Q: A methionine flanked by arginines marks the site on this target, a DUF1476 domain-containing protein from Roseobacteraceae.

The target reads: MSVLKQRKQSMETKFARDGELEFHARIRAFRSLAAWARSENGGTSADEEAFVKALIREDMRQPGDEAALAVARDHLGGLVEDARLRAKLEEFTRDARSAAMLAKAS

The starting 94-residue minibinder reads: VSEEERERNRRLLILTLKNIIEFARRAIERGDLSPEDGFEIAYEAATHQVEQLEEEYGDSPEIMSWVEELRRVRERELEKLLRFVEREIRRRRR

A model of the two together, with the target as the first chain:
């Protein structure tokens, strides 16, 4: 039951909000994270797009912040501390959700 | 586990597969993924859902009947997505 429980919890979390709103916000957060990572550590626009693609791929396989952080750690090769990665993902997720809520209200 | 809870769990698994396809389609539509990447990612994610359930619950005849149903749902939803992807590739080559 643990896999079913994890799937159920992830599904409910992912769709506890408007599913379309959450989907758009999630990708926006990933793009913000990738842009920030490039601004801090360099890299090409192709590297940035590959990172966004890897984040989306993993989120569809196994949604949740821990899965996204694992992808980010792999991409950055240890150049950024885990605590900072988590803080940035949380910040960009909040920003993306706020932006999506404002767009819906207008 | 009650019969109602079992039925709810089955429906959630089916919904998960359908949502994978729908989110991939939307990612393609919004330009977040190429049509080719969107199909590849959806195929991988949908297959993972079925394989993970089969690996963990392969000894349960009831769960294995759900696995077979999920395989049929996966096939149908991936066919729909493939047709959409083929249309997108043709449209974008203009």
């Amino acid at each position: 039951m643990s896999v079913l429980k994890q799937r159920k919890q992830s599904m409910e979390t992912k769709f506890a909000r408007d599913g379309e709103l959450e989907f758009h916000a999630r990708i926006r957060a990933f793009r913000s994270l990738a842009a920030w990572a490039r601004s801090e550590n360099g890299g090409t626009s192709a590297d940035e797009e590959a990172f966004v693609k890897a984040l989306i791929r993993e989120d569809m396989r196994q949604p949740g912040d821990e899965a996204a952080l694992a992808v980010a750690r792999d991409h950055l090769g240890g150049l950024v501390e885990d605590a900072r990665l988590r803080a940035k993902l949380e910040e960009f997720t909040r920003d993306a959700r706020s932006a999506a809520m404002l767009a819906k209200a207008s | 586990v009650s019969e109602e809870e079992r039925e709810r769990n089955r429906r959630l698994l089916i919904l998960t597969l359908k949502n994978i396809i729908e989110f991939a389609r939307r990612a393609i539509e919004r330009g977040d993924l190429s049509p080719e990447d969107g199909f590849e990612i959806a195929y991988e994610a949908a297959t993972h859902q079925v394989e993970q359930l089969e690996e963990e619950y392969g000894d349960s005849p009831e769960i294995m009947s759900w696995v077979e149903e999920l395989r049929r749902v996966r096939e149908r939803e991936l066919e729909k997505l493939l047709r959409f992807v083929e249309r997108e590739i043709r449209r974008r080559r203009r």

How are its variants judged?

A: Structures and binding outcomes alike are computed predictions, with nothing measured. Each round mutates the incumbent, the best binder so far, and is compared with it.

Q: Round 1 combines I20L, E22K, R26L and H48F. The binder's Ile20 grazes target Met60, Arg26 pairs with target Glu20, His48 meets target Arg61, and Glu22 is free. Does the binder stick better?

A: Yes, predicted binding improves, making this the incumbent. Leu26 lies against target Glu20 and His24, Lys22 brushes Glu20, and the others keep their partners. Extra nonpolar contact may help, though no mutation is isolated.

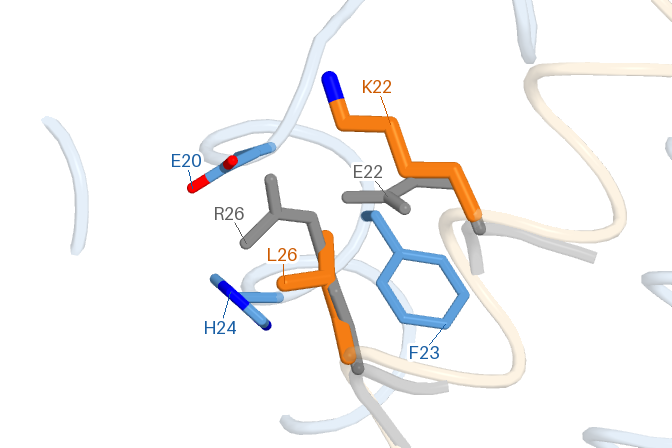
R26L and E22K near target Glu20, Phe23 and His24, with old side chains gray, new ones orange and target residues blue. Here and below, any dashes link polar atoms that lie close in one sampled model; the text counts only contacts that most of the models share.

Q: How do L12R, L15R, R30K and A45I affect recognition? Leu12 touches target Glu12, Arg30 hydrogen-bonds to target His24, Ala45 meets target Met60, and Leu15 is free.

A: Predicted recognition suffers badly. Arg12 pairs with target Glu12 but nears positive Lys8, and Lys30 loses the hydrogen bond. Ile45 may crowd target Met60 and Arg61.

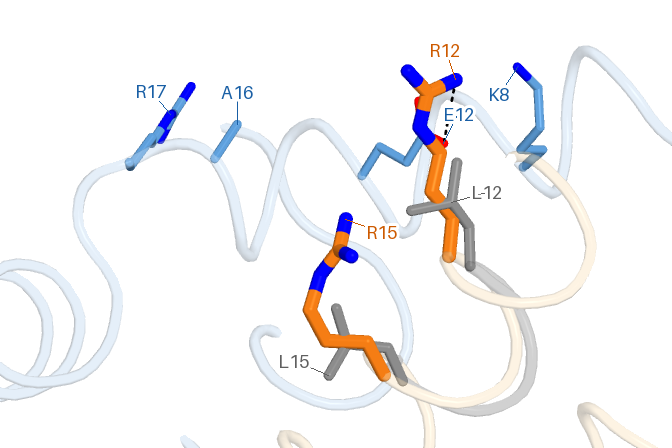
L12R and L15R near target Lys8 and Glu12.

Q: What do L12V, L15A, K22R and A45E do to the complex, where Leu12, Lys22 and Ala45 reach target Glu12, Glu20 and Met60?

A: They are predicted to weaken it greatly. The binder shifts, and Glu45 forms a salt bridge with target Arg61, perhaps at the cost of placing charge against nonpolar Met60.

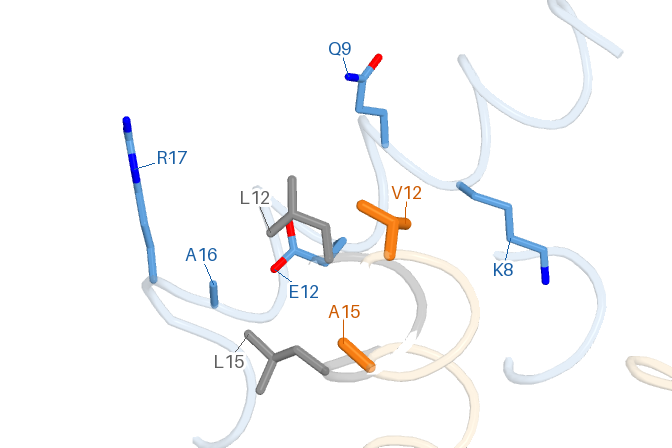
L12V and L15A near target Lys8, Gln9 and Glu12.

Q: Do E5K, L15A and I63L improve sticking? Only Ile63 even grazes the target, at Leu4.

A: No, predicted binding stays roughly level, and the incumbent stands. None of the replacements makes lasting contact, which probably explains it.

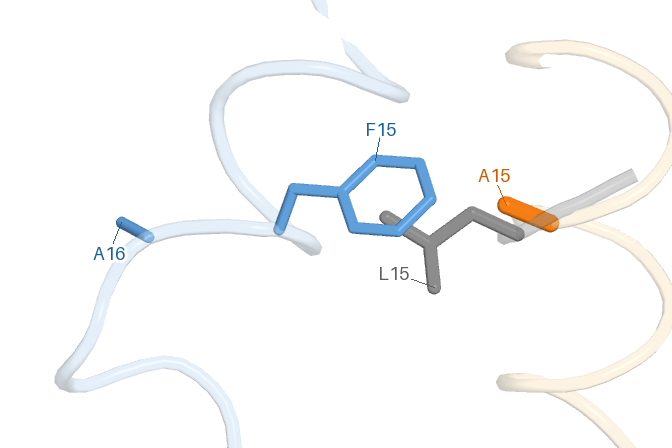
L15A near target Phe15 and Ala16.

Q: How does recognition respond to T16S, A27T and R30H? The originals touch target Met11, Phe23 and His24, respectively.

A: It is predicted to suffer. Ser16 and His30 keep their partners, while Thr27 only skims target Ile27, Ile56 and Met60. Losing alanine's fit against target Phe23 may matter.

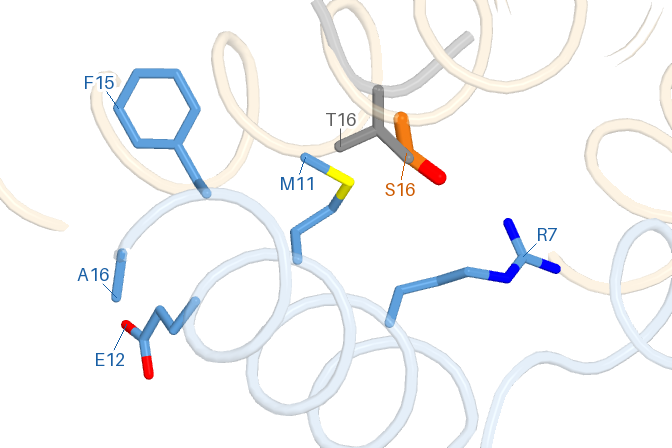
T16S near target Met11 and Phe15.

Q: What do N19G, A27P and E40T do to the complex's strength? Asn19 and Ala27 meet target Phe15 and Phe23; Glu40 pairs with target Arg57.

A: Computed strength falls sharply. Gly19 and Thr40 lose contact, while Pro27 touches target Phe23, Ile27 and Ile56. Glycine and proline may destabilise the binder's first helix.

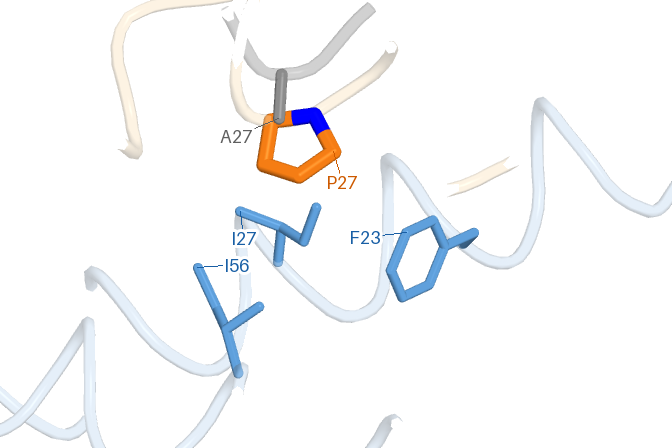
A27P near target Phe23, Ile27 and Ile56.

Q: Do L12R, F23Y and A45L tighten binding? Leu12 meets target Glu12, Ala45 target Met60, and binder Phe23 the target's Phe15, Gly19 and Phe23.

A: No, predicted binding is far worse. Tyr23 hydrogen-bonds to the target backbone at Ala16 and Arg17, but the binder shifts. Losing Asp32's salt bridge to target Arg31 and Arg30's bond to target His24 may outweigh that.

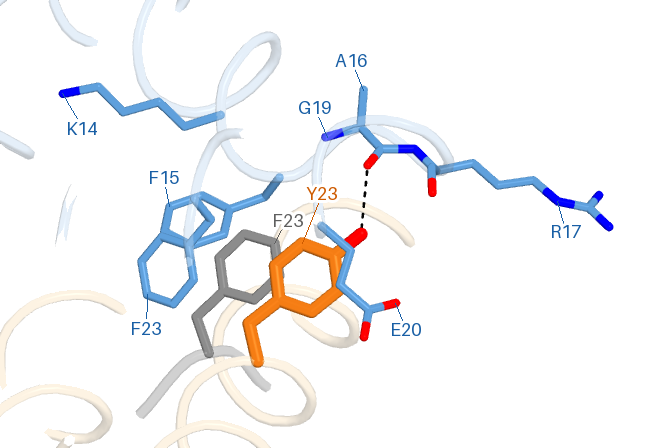
F23Y near target Phe15, Ala16, Arg17 and Phe23.

Q: How do F23S, A24G and Q49R affect recognition? Binder Phe23 covers that same patch, Ala24 meets target Met60, and Gln49 hydrogen-bonds to target Arg61's backbone.

A: Predicted recognition improves, and all three carry forward. The binder resettles with Ser23 against target Phe23 and Met60, while Gly24 and Arg49 make only glancing contact. Smaller side chains may let the first helix sit closer.

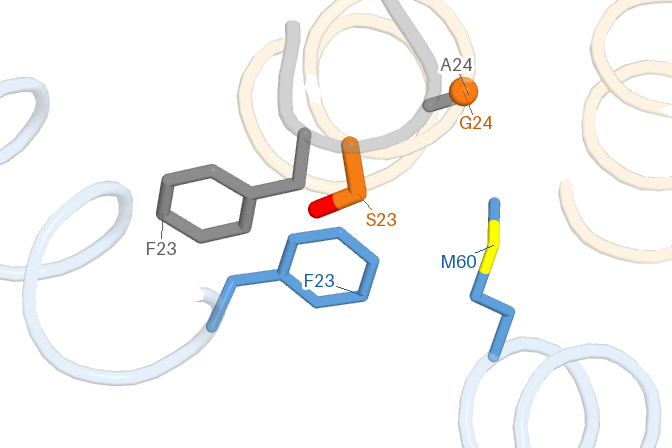
F23S and A24G near target Phe23 and Met60, with the old binder overlaid on the new pose.

Q: What do L15Y, D37Y, I41S and E44Y do to the complex? Leu15 now touches target Glu12 and Phe15, and Ile41 target Arg57 and Met60. Asp37 and Glu44 pair with target Lys53 and Arg57.

A: They weaken it severely in the prediction, leaving no reliable placement. Removing two acids from the second helix, opposite a basic patch, is a likely cause.

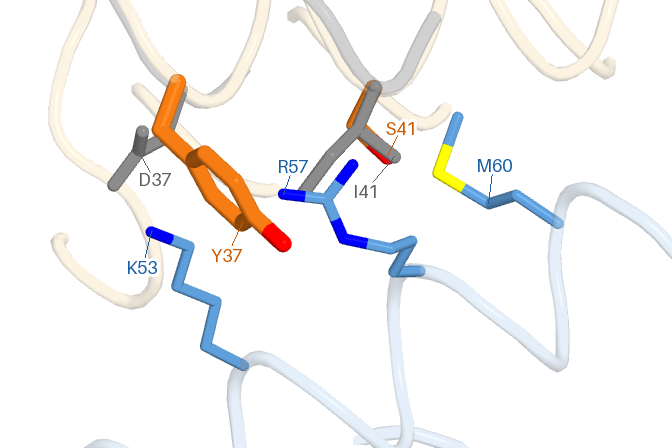
I41S and D37Y, overlaid on the earlier pose, near target Lys53, Arg57 and Met60.

Q: Does the binder stick better with L15Y, K22Y, I41Q and E44Y? This spares Asp37 but replaces Lys22, now paired with target Glu20.

A: No, predicted binding is much worse, and the pose is uncertain. Keeping Asp37 apparently cannot offset removing two salt bridges and a nonpolar contact.

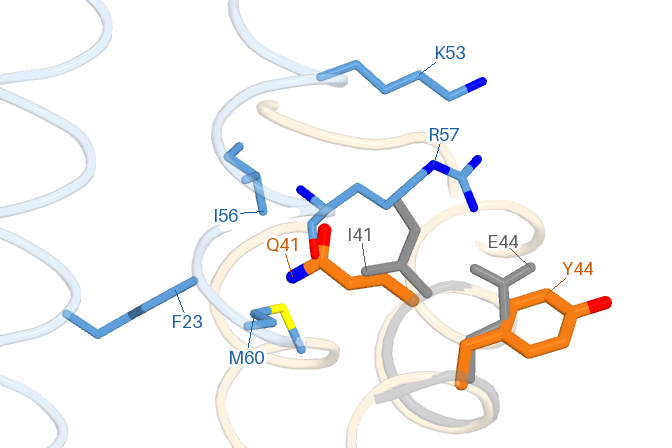
I41Q and E44Y, overlaid on the earlier pose, near target Arg57 and Met60.

Q: How does L20G alone affect recognition? Leu20 rests against target Met60.

A: Modelled recognition suffers. Gly20 scarcely reaches the methionine, suggesting lost packing, a floppier helix, or both.

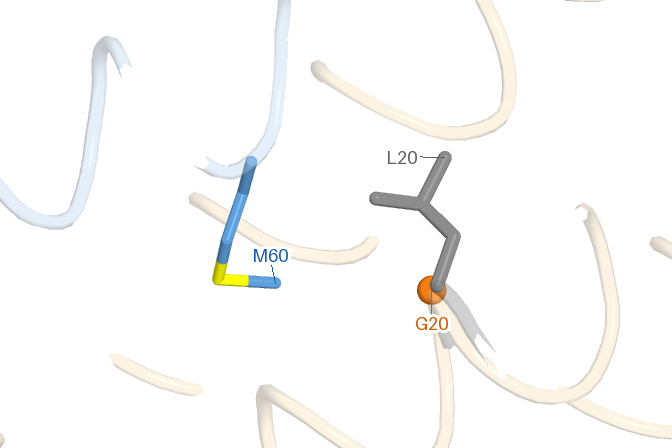
L20G beside target Met60.

Q: What happens to the complex with L26M, D37K, I41V and F48I? Leu26 covers target Glu20, Phe23 and His24; the others contact target Lys53, Arg57, Met60 and Arg61.

A: It is predicted to be far weaker, with no dependable pose. Lys37 would face target Lys53, so repulsion may contribute.

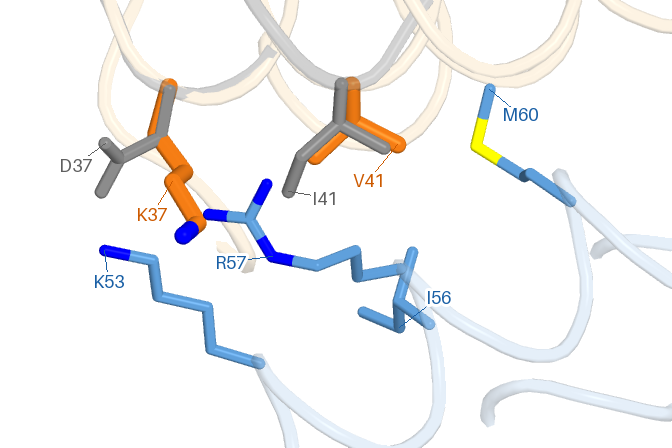
D37K and I41V, overlaid on the earlier pose, near target Lys53 and Met60.

Q: Does A45Y alone improve the hold, given that Ala45 lies against target Met60?

A: No, predicted binding drops steeply, and the binder cannot be placed reliably. There is probably no room for a ring, consistent with the earlier losses involving larger residues here.

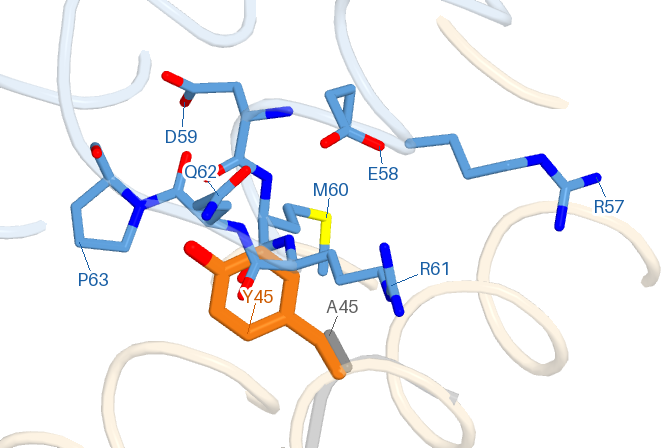
A45Y, overlaid on the earlier pose, near target Met60 and Arg61.

Q: How do K22R, R30H and A42L affect recognition? Lys22 pairs with target Glu20, Arg30 meets target His24, and Ala42 grazes target Met60.

A: Predicted recognition suffers greatly. His30 hydrogen-bonds to target His24 and Leu42 presses on target Met60, but Arg22 loses the salt bridge. The binder shifts and Ser23 leaves the methionine, possibly displaced by leucine's bulk.

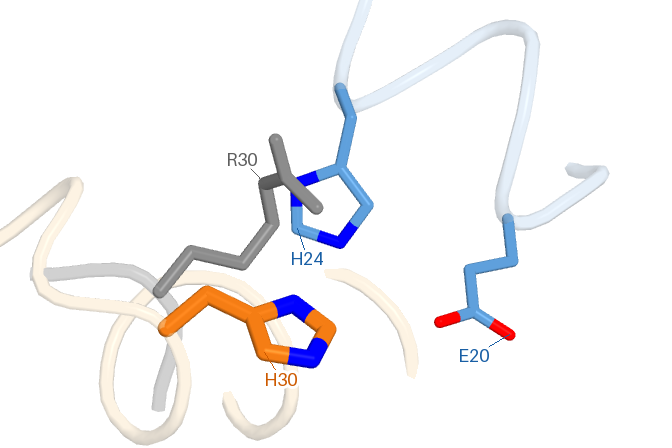
R30H near target Glu20 and His24, with the old binder overlaid on the new pose.

Q: What does E44K do to the complex, where Glu44 pairs with target Arg57?

A: It is predicted to weaken it drastically, and no trustworthy pose emerges. Attraction presumably becomes repulsion, and this time a single mutation is responsible.

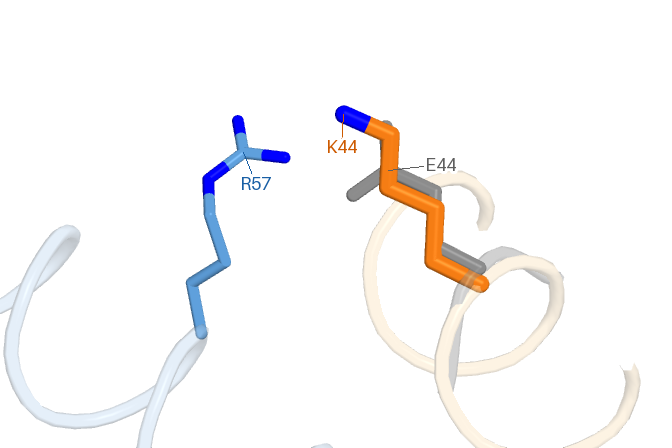
E44K, overlaid on the earlier pose, beside target Arg57.

Q: Do D32K, D37Q, E40Y and A45Y help it stick? Asp32 and Asp37 pair with target Arg31 and Lys53, Glu40 skims target Arg57, and Ala45 meets target Met60.

A: No, expected binding is far worse, without a clear placement. A45Y is damaging alone, so this says little about the acids.

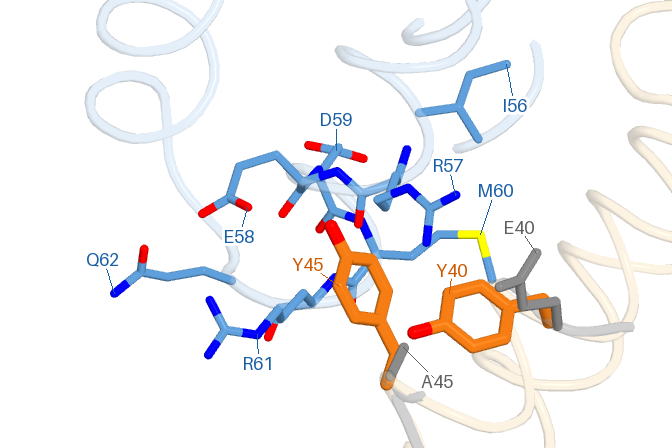
A45Y and E40Y, overlaid on the earlier pose, near target Arg57 and Met60.

Q: How does N19L affect recognition? Asn19 touches target Phe15 and hydrogen-bonds to its backbone.

A: Predicted recognition improves, giving a new incumbent. Leu19 settles against target Gly19 and Glu20, and Arg30 gains target Ile27. Glycine's lack of a side chain may leave a hollow that leucine fills, outweighing the lost bond.

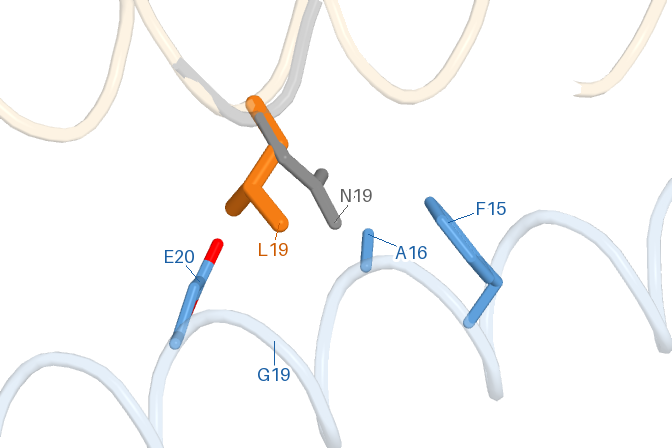
N19L near target Phe15, Gly19 and Glu20.

Q: What do S23H, I41E and F48W do to the complex's strength? Ser23 touches target Phe23 and Met60, Ile41 target Arg57 and Met60, and Phe48 target Arg61.

A: Computed strength plunges, and the contacts are unresolved. Bulk at 23 and charge at 41 may both fit poorly around the methionine.

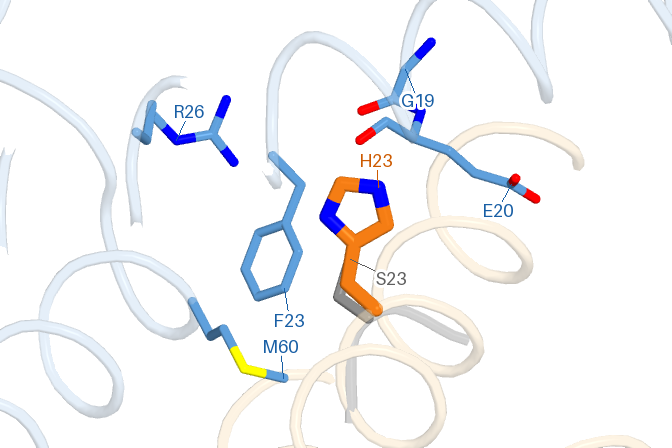
S23H, overlaid on the earlier pose, near target Phe23 and Met60.

Q: Do L12I, R30L, L33K and F48D improve binding? In order, the originals touch target Phe15; His24 and Ile27; Lys53 and Ile56; and Arg61.

A: No, predicted binding is much worse, with no credible pose. Lys33 would bring positive charge beside target Lys53 and nonpolar Ile56, though any of the four could contribute.

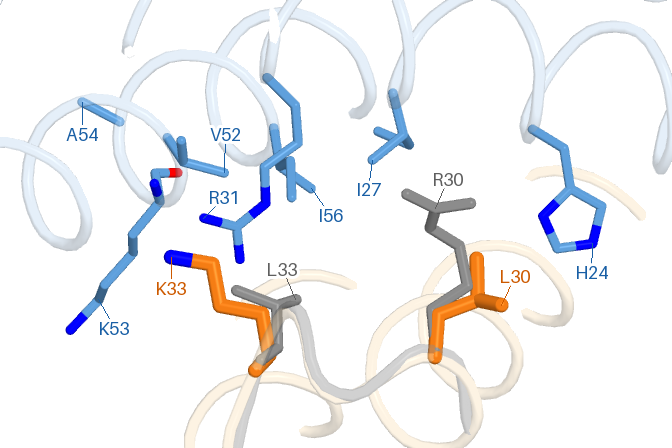
R30L and L33K, overlaid on the earlier pose, near target His24, Ile27, Lys53 and Ile56.

Q: Which design comes out best?

A: The round 17 incumbent, predicted to bind far better than the start. It carries I20L, E22K, R26L, H48F, F23S, A24G, Q49R and N19L.

Its sequence is: VSEEERERNRRLLILTLKLLIKSGRLAIERGDLSPEDGFEIAYEAATFRVEQLEEEYGDSPEIMSWVEELRRVRERELEKLLRFVEREIRRRRR

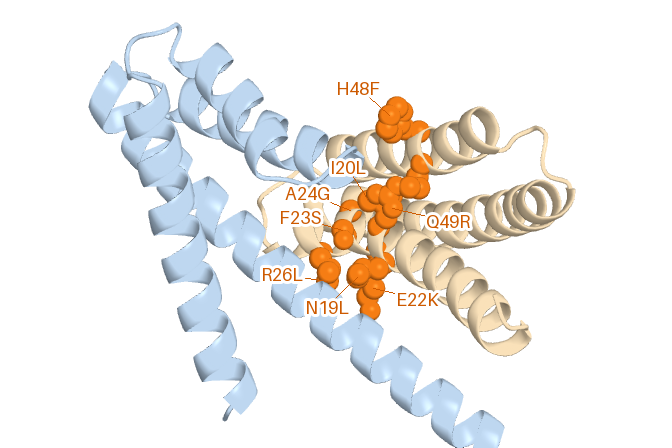
The final complex, target pale blue and binder pale orange, with changed side chains as orange spheres.

Q: What does this target want from a binder?

A: The predictions favor surrounding target Met60 with the binder's nonpolar Leu20 and Ile41 and small Ser23 and Ala45. Along the first helix, they favor Leu19 over target Gly19, and Leu26 and Ala27 against target Phe23. Leu33 covers target Ile56, and Phe48 lies along target Arg61.

Around that core, they favor opposite charges: binder Asp32, Asp37, Glu44 and Lys22 facing target Arg31, Lys53, Arg57 and Glu20. Single mutations support the choices at 19, 20, 44 and 45; the rest are inferred from contacts and combined changes. The predictions argue against bulk at 45, positive charge at 44 and glycine at 20, and more tentatively against rings at 23 and polar residues at 41.